Mutational analysis of a nanobody designed against a BsuPI domain-containing protein

The starting design was a 120-residue nanobody with no settled position on its target, an intracellular proteinase inhibitor BsuPI domain-containing protein from Paenibacillaceae. All structures and binding outcomes described here came from prediction, and none was measured.

Target sequence, possibly a single domain: MNLDYEAKVVFIPETGKRGERVTMKVDYENVDPSESDRSVLRISEYGIYDVMKKEGDRSFSWSYSIPWEAPLRTYEIEVYVLDAQGNKGPIQSVRYQVSG

Starting nanobody: EVQLLESGGGLVQPGGSLRLSCAASGFTISEAFMSWVRQAPGKGPEWVSAIYVYSGSTDYADSVKGRFTISRDNSKNTLYLQMNSLRAEDTAVYYCAKYEYRRGDSYYYRGQGTLVTVSS

This is the structural model for those sequences.
């Protein structure tokens, strides 16, 4: 697996409010499609771990309805690839603001 | 089986203090995102405070910051909310909540709630 891969992440909407649905889209660059079998999303402070929906060879999405219980702050969200053998790539971190 | 049992509510005068307790069973409290949520009559739920998984870091709504303190006792599997300098607007039913992620959605467990009334 190329350890220099990059995750390009887009959130729709770019910032969130409680009660809204957010979609995170991830495109991995510099990874062989055979080594990007799955993408994992992790938000450790909330105990969240999930396998993202595969949209293409290196493209993944995740959608989530922001609960009323969510603290109003910026969240650190981690993503990484898994290959077919379950080998984990380097963790990429992005930030997402929940403002209202 | 997740169970949460809140206690410690009551009638208190403005400026007073109360400590709420939440006894948890069916899971280890330090392994869950735990929060206090309150609901005043005629209003939607309002997040009050949270304690984060593993780190034990705490967070508060601006309306209670500096007056309320969330804590947990892992040996008793119990969550607490110390409420000081209470105001009439703090009157609400207070719920202890355990967050559980389900794919694409959120889910939380809560107890029956405990009523806090702040009145002169």
């Amino acid at each position: 697996m190329n350890l220099d891969y990059e995750a390009k992440v887009v959130f729709i909407p770019e910032t969130g409010k409680r009660g809204e649905r957010v979609t995170m889209k991830v495109d991995y660059e510099n990874v062989d499609p055979s080594e990007s079998d799955r993408s994992v999303l992790r938000i450790s402070e909330y105990g969240i771990y999930d396998v993202m929906k595969k949209e293409g060879d290196r493209s993944f999405s995740w959608s989530y309805s922001i609960p009323w219980e969510a603290p109003l702050r910026t969240y650190e969200i981690e993503v990484y690839v898994l290959d077919a053998q379950g080998n984990k790539g380097p963790i990429q971190s992005v930030r997402y603001q929940v403002s209202g | 089986e997740v169970q949460l049992l809140e206690s410690g509510g009551g009638l208190v005068q403005p400026g007073g203090s109360l400590r709420l307790s939440c006894a948890a069973s069916g899971f280890t409290i330090s392994e869950a995102f735990m929060s206090w949520v309150r609901q005043a009559p005629g209003k939607g739920p309002e997040w009050v405070s949270a304690i984060y998984v593993y780190s034990g870091s705490t967070d508060y709504a601006d309306s209670v910051k500096g007056r309320f303190t969330i804590s947990r006792d892992n040996s008793k599997n119990t969550l607490y909310l110390q409420m000081n300098s209470l105001r009439a607007e703090d009157t609400a039913v207070y719920y202890c909540a355990k967050y559980e992620y389900r794919r694409g959605d959120s889910y939380y467990y809560r107890g029956q709630g405990t009523l806090v009334t702040v009145s002169s």

Residues are numbered sequentially along each chain, without an antibody numbering scheme. Each candidate was built on the running best and compared with it.

The first candidate combined D105E and Y108I in the nanobody's CDR3 loop, and was predicted to enhance binding. A defined pose emerged, in which E105 formed a salt bridge with target R21 and a hydrogen bond to target S65, while I108 rested against target E69. The longer acid may have reached further, or the smaller isoleucine may have fitted more easily, but their contributions could not be separated. Both were carried forward.

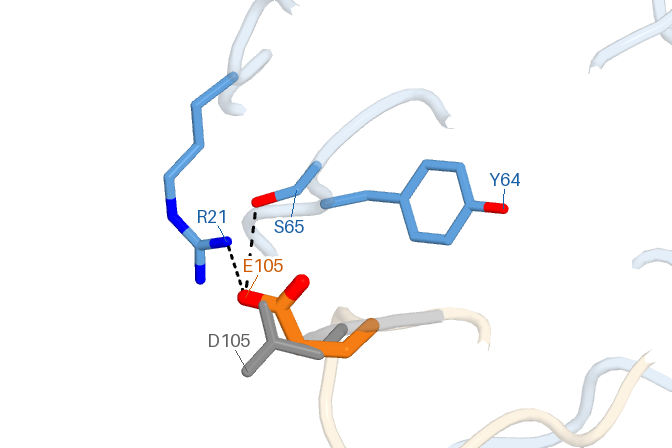
D105E beside target R21, Y64 and S65, with the old side chain in gray, the new one in orange and target residues in blue. Here and below, any dashes link polar atoms that lie close in one sampled model; the text goes by what most predictions agree on, which may be fewer bonds.

D59G, in CDR2, rendered the binder far less potent in the prediction. D59 had formed a salt bridge with R73 in a target loop, and with glycine the nanobody could no longer be placed reliably. The charge pair probably served as an anchor, although added backbone flexibility may also have mattered. D59 was retained.

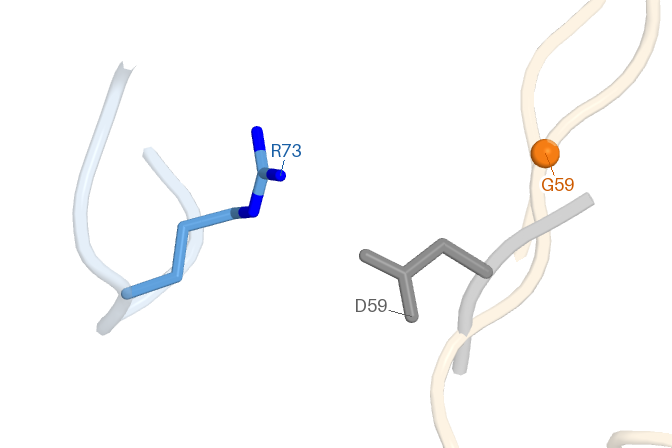
D59G shown with target R73.

The verdict on G104F in CDR3 was much poorer predicted binding. G104 had made a backbone-to-backbone hydrogen bond with S65 on a target strand, whereas the phenylalanine candidate had no dependable pose. Such a close approach of main chains plausibly left little room for a bulky ring, and glycine stayed.

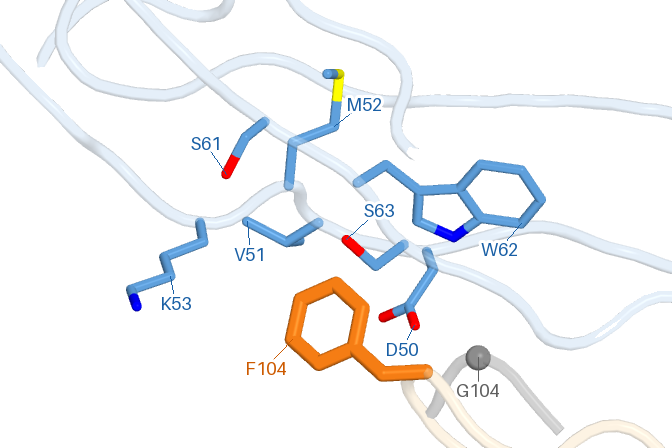
G104F shown with target residues including D50, W62 and S63.

Next modelled was V53S in CDR2, which appeared to impair binding severely. V53 had only grazed target S44, E45, Y46 and G47, yet serine left the pose uncertain. Those light contacts did not explain so large a loss; a branched, nonpolar side chain may have helped to shape the loop. The mutation was discarded.

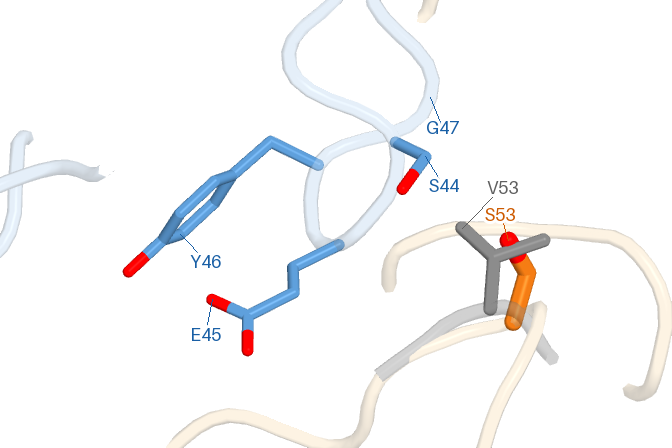
V53S laid onto the earlier design's pose, with target S44, E45, Y46 and G47.

Y52H, also in CDR2, made the nanobody a far weaker predicted binder. Y52 had lain against target E45 and Y46 and hydrogen-bonded to target Y46 and R73. Histidine gave no clear placement, perhaps because its smaller ring could not supply the same surface and polar reach. Tyrosine was kept.

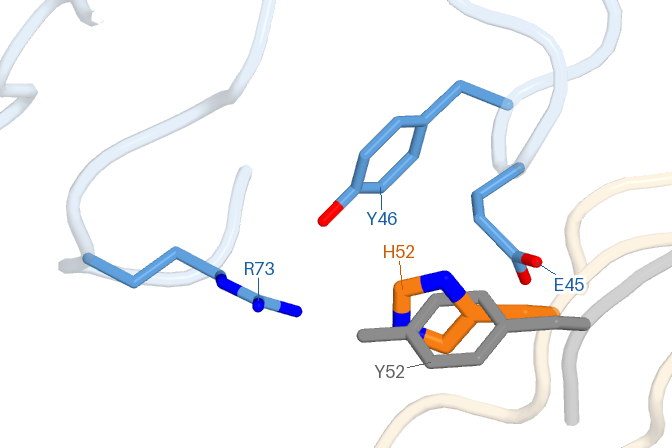
Y52H shown with target E45, Y46 and R73.

For Y101M in CDR3, the computed result was much poorer binding. Y101 had packed against target strand residues I48, D50, W62 and Y64, with hydrogen bonds to D50 and W62. Methionine is hydrophobic but offers neither a flat ring nor a hydroxyl, which may explain why the pose became unresolved. The running best was unchanged.

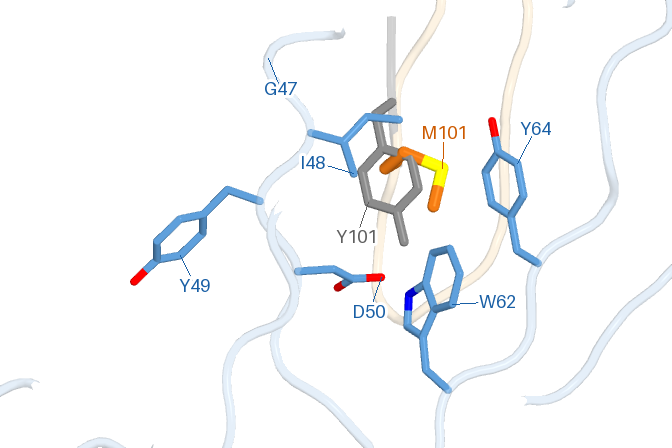
Y101M shown with target residues including I48, D50, W62 and Y64.

When R103H in CDR3 was modelled, it appeared to enhance binding. Arginine had scarcely touched target D50, despite their opposite charges. Histidine both packed against D50 and hydrogen-bonded to it, and the backbone of binder G104 gained a hydrogen bond to target R21. A compact polar ring seemed to suit this spot better than a long, flexible cation. H103 joined the running best.

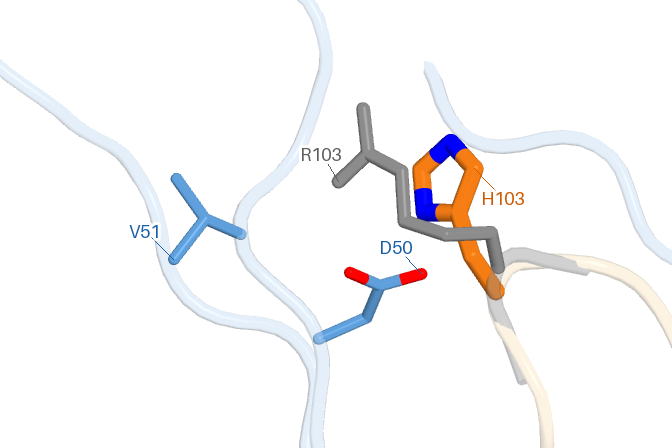
R103H shown with target D50 and V51.

S55E in CDR2 lowered the binder's predicted potency. Neither serine nor glutamate kept a consistent contact with the target, so direct interactions did not account for the decline. Repulsion was one possibility, since this loop lay beside target E45. Serine was retained.

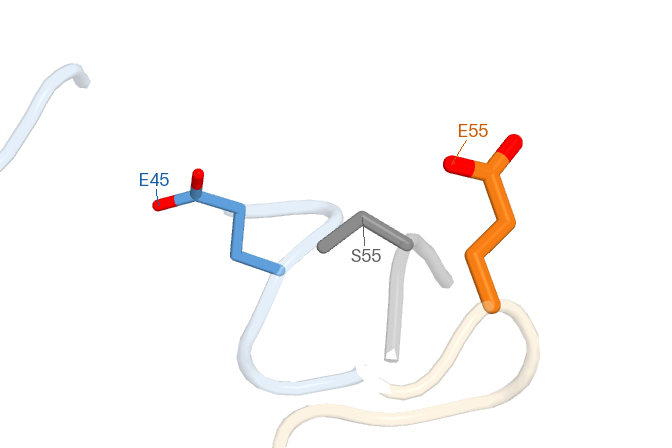
S55E shown with target E45.

The outcome for I108N in CDR3 was poorer predicted binding. Asparagine preserved the packing against target E69 and added a hydrogen bond to it, while binder Y99 gained contact with target P67. However, hydrogen bonds were lost from binder Y52 to target R73, and from the binder's G104 backbone and E105 to target S65. The local gain apparently came at the expense of the wider fit, and I108 stayed.

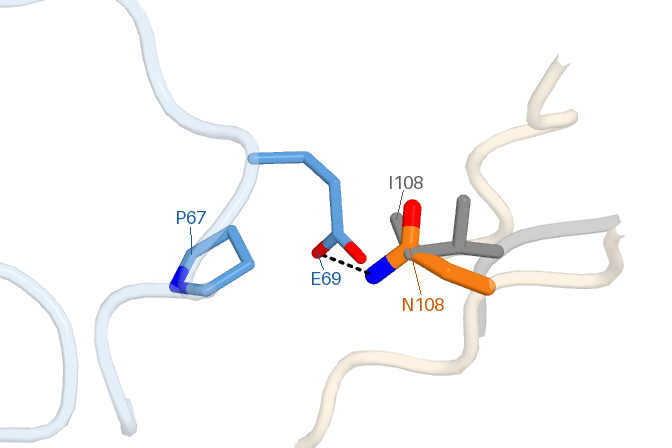
I108N shown with target P67 and E69.

Another candidate carried Y101N, which in the model appeared to impair binding greatly. Asparagine can form hydrogen bonds, but it was probably too short to replace a ring lying across target I48, D50, W62 and Y64. No reliable pose was found, and the mutation was dropped.

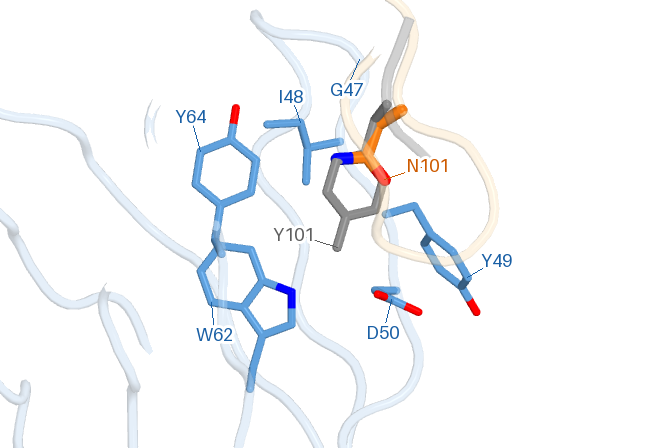
Y101N laid onto the earlier design's pose, with target residues including I48, D50, W62 and Y64.

Y101G left the binder far less potent by prediction. Glycine removed the entire side chain that had covered the target strands and hydrogen-bonded to their D50 and W62, and it may also have loosened CDR3. The complex was poorly defined, and Y101 remained.

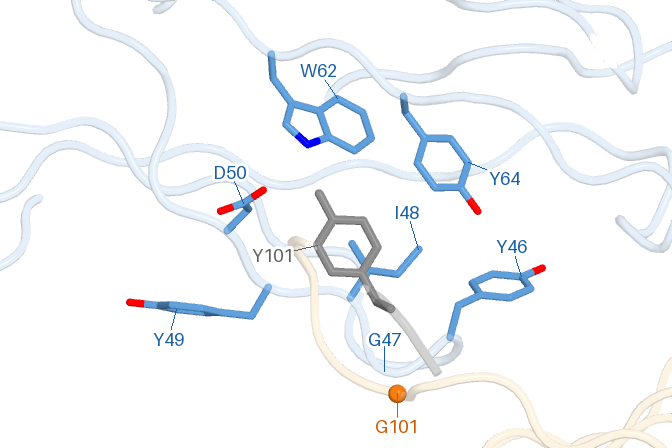
Y101G laid onto the earlier design's pose, with target residues including Y46, I48, D50 and W62.

Taken together, Y54N in CDR2 and Y101F in CDR3 gave much poorer computed binding. Y54 had only brushed target E45, whereas Y101 had been extensively engaged, and the double mutant had no settled pose. Phenylalanine keeps the ring but lacks the hydroxyl suited to bonding with target D50 and W62. That was a plausible cause, although Y54N could not be excluded. Neither mutation was kept.

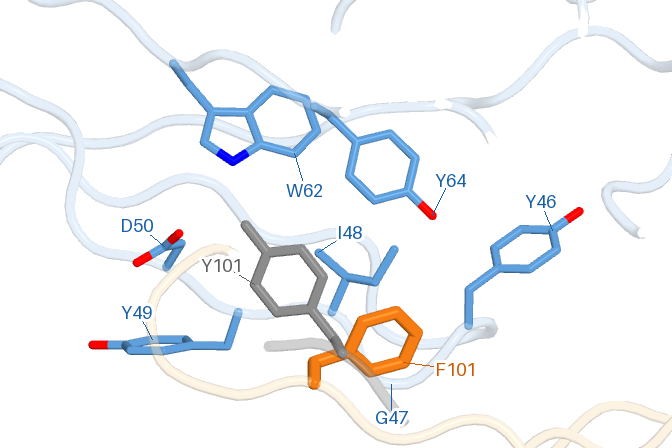
Y101F laid onto the earlier design's pose, with target residues including D50, W62 and Y64.

F33L in CDR1 was modelled with Y54W, and the pair appeared to impair binding sharply. F33 had packed against target Y46 and P71, surfaces well suited to an aromatic ring, while Y54 had made only glancing contact with target E45. The candidate could not be placed with confidence and was set aside. Reduced packing from leucine, crowding from tryptophan, or both could have been responsible.

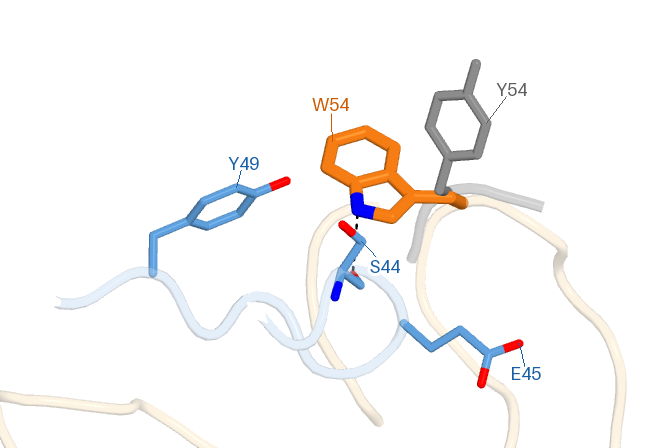
Y54W shown with target S44, E45 and Y49.

Y99H in CDR3 rendered the nanobody a much weaker predicted binder. Y99 had rested against target E69 and hydrogen-bonded to its backbone. Histidine maintained the packing but lost the bond, suggesting that the reach of the tyrosine hydroxyl mattered. Y99 was retained.

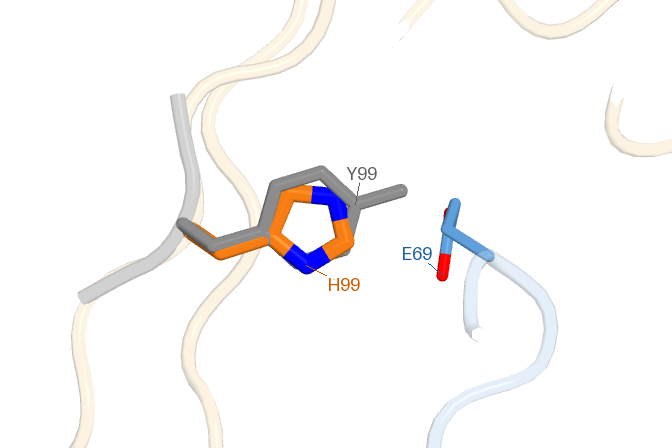
Y99H shown with target E69.

The verdict on F33L combined with Y99T was far poorer expected binding. Smaller side chains replaced the ring facing target Y46 and P71 and the tyrosine bonded to the backbone of target E69, and no dependable pose remained. The earlier histidine result made the loss of Y99 a likely contributor, but the effect of F33L alone was unknown. Both were discarded.

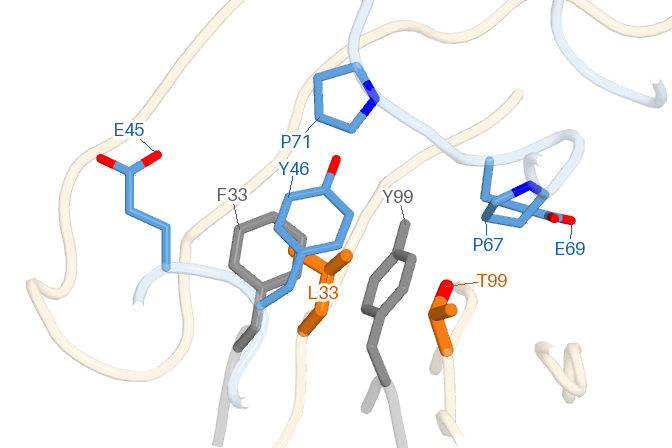
F33L and Y99T shown with target E45, Y46, P67, E69 and P71.

V53I in CDR2 was then modelled, and it appeared to enhance binding greatly. In the running best at this stage, V53 made a backbone-to-backbone hydrogen bond with target E45. Isoleucine preserved it, added a further bond from its backbone to E45, and packed against that residue. Binder Y54 also settled against target E45, while in the framework W47 packed against target R73 and the Y60 backbone hydrogen-bonded to it. The bond from binder Y52 to target R73 was lost. Together with the serine result, this suggested that nonpolar bulk helped to seat CDR2 against the target helix. The mutation was adopted.

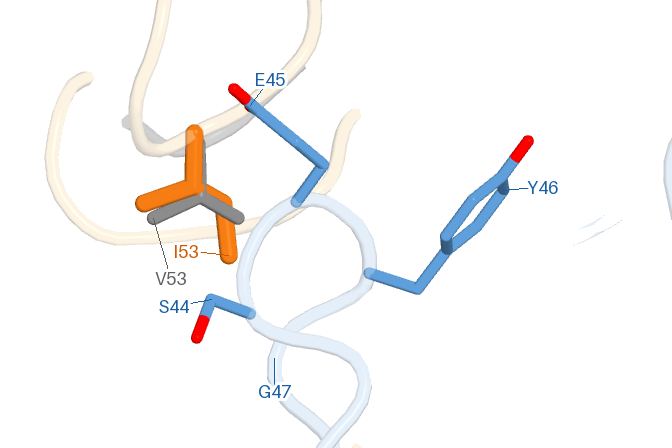
V53I shown with target S44, E45, Y46 and G47.

The best design overall thus carried V53I, R103H, D105E and Y108I. It had a confidently modelled interface and was predicted to bind far better than the starting nanobody.

Final nanobody: EVQLLESGGGLVQPGGSLRLSCAASGFTISEAFMSWVRQAPGKGPEWVSAIYIYSGSTDYADSVKGRFTISRDNSKNTLYLQMNSLRAEDTAVYYCAKYEYRHGESYIYRGQGTLVTVSS

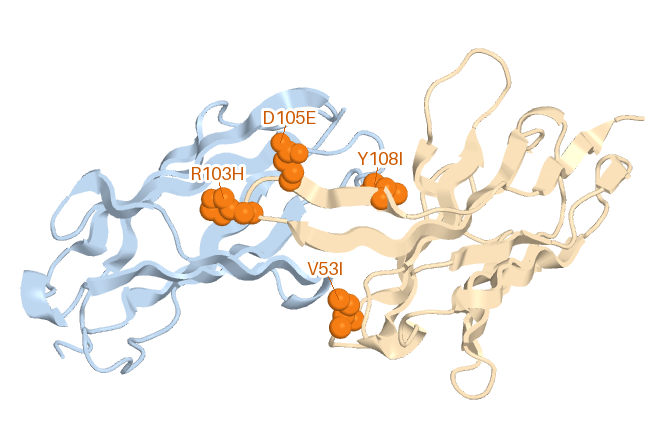
The whole final complex, with the target in pale blue, the binder in pale orange and side chains that differ from the start as orange spheres.

Overall, the predictions favored a binder that engaged the target's strands, helix and loop together. On the strands, they favored tyrosine at binder position 101 against target I48, D50, W62 and Y64, histidine at 103 beside target D50, and glycine at 104 for backbone pairing with target S65. At the helix, they favored tyrosine at 52 and the branched, nonpolar isoleucine at 53, with binder Y54 and S55 also bonding to target E45. Along the loop, they favored an acid at 59 opposite target R73 and tyrosine at 99 reaching the backbone of target E69. Isoleucine was preferred to asparagine at 108, and binder F33, V37, P45 and W47 supplied further nonpolar packing. The case for E105 was less certain, since it was never tested alone and its early contacts were not seen in the final interface.

The predictions argued against shrinking the binder's tyrosines at 52, 99 and 101, removing the acid at 59, adding bulk at 104, placing a small polar residue at 53 or introducing negative charge at 55. They favored modest adjustments of fit that left the main aromatic and charged anchors in place.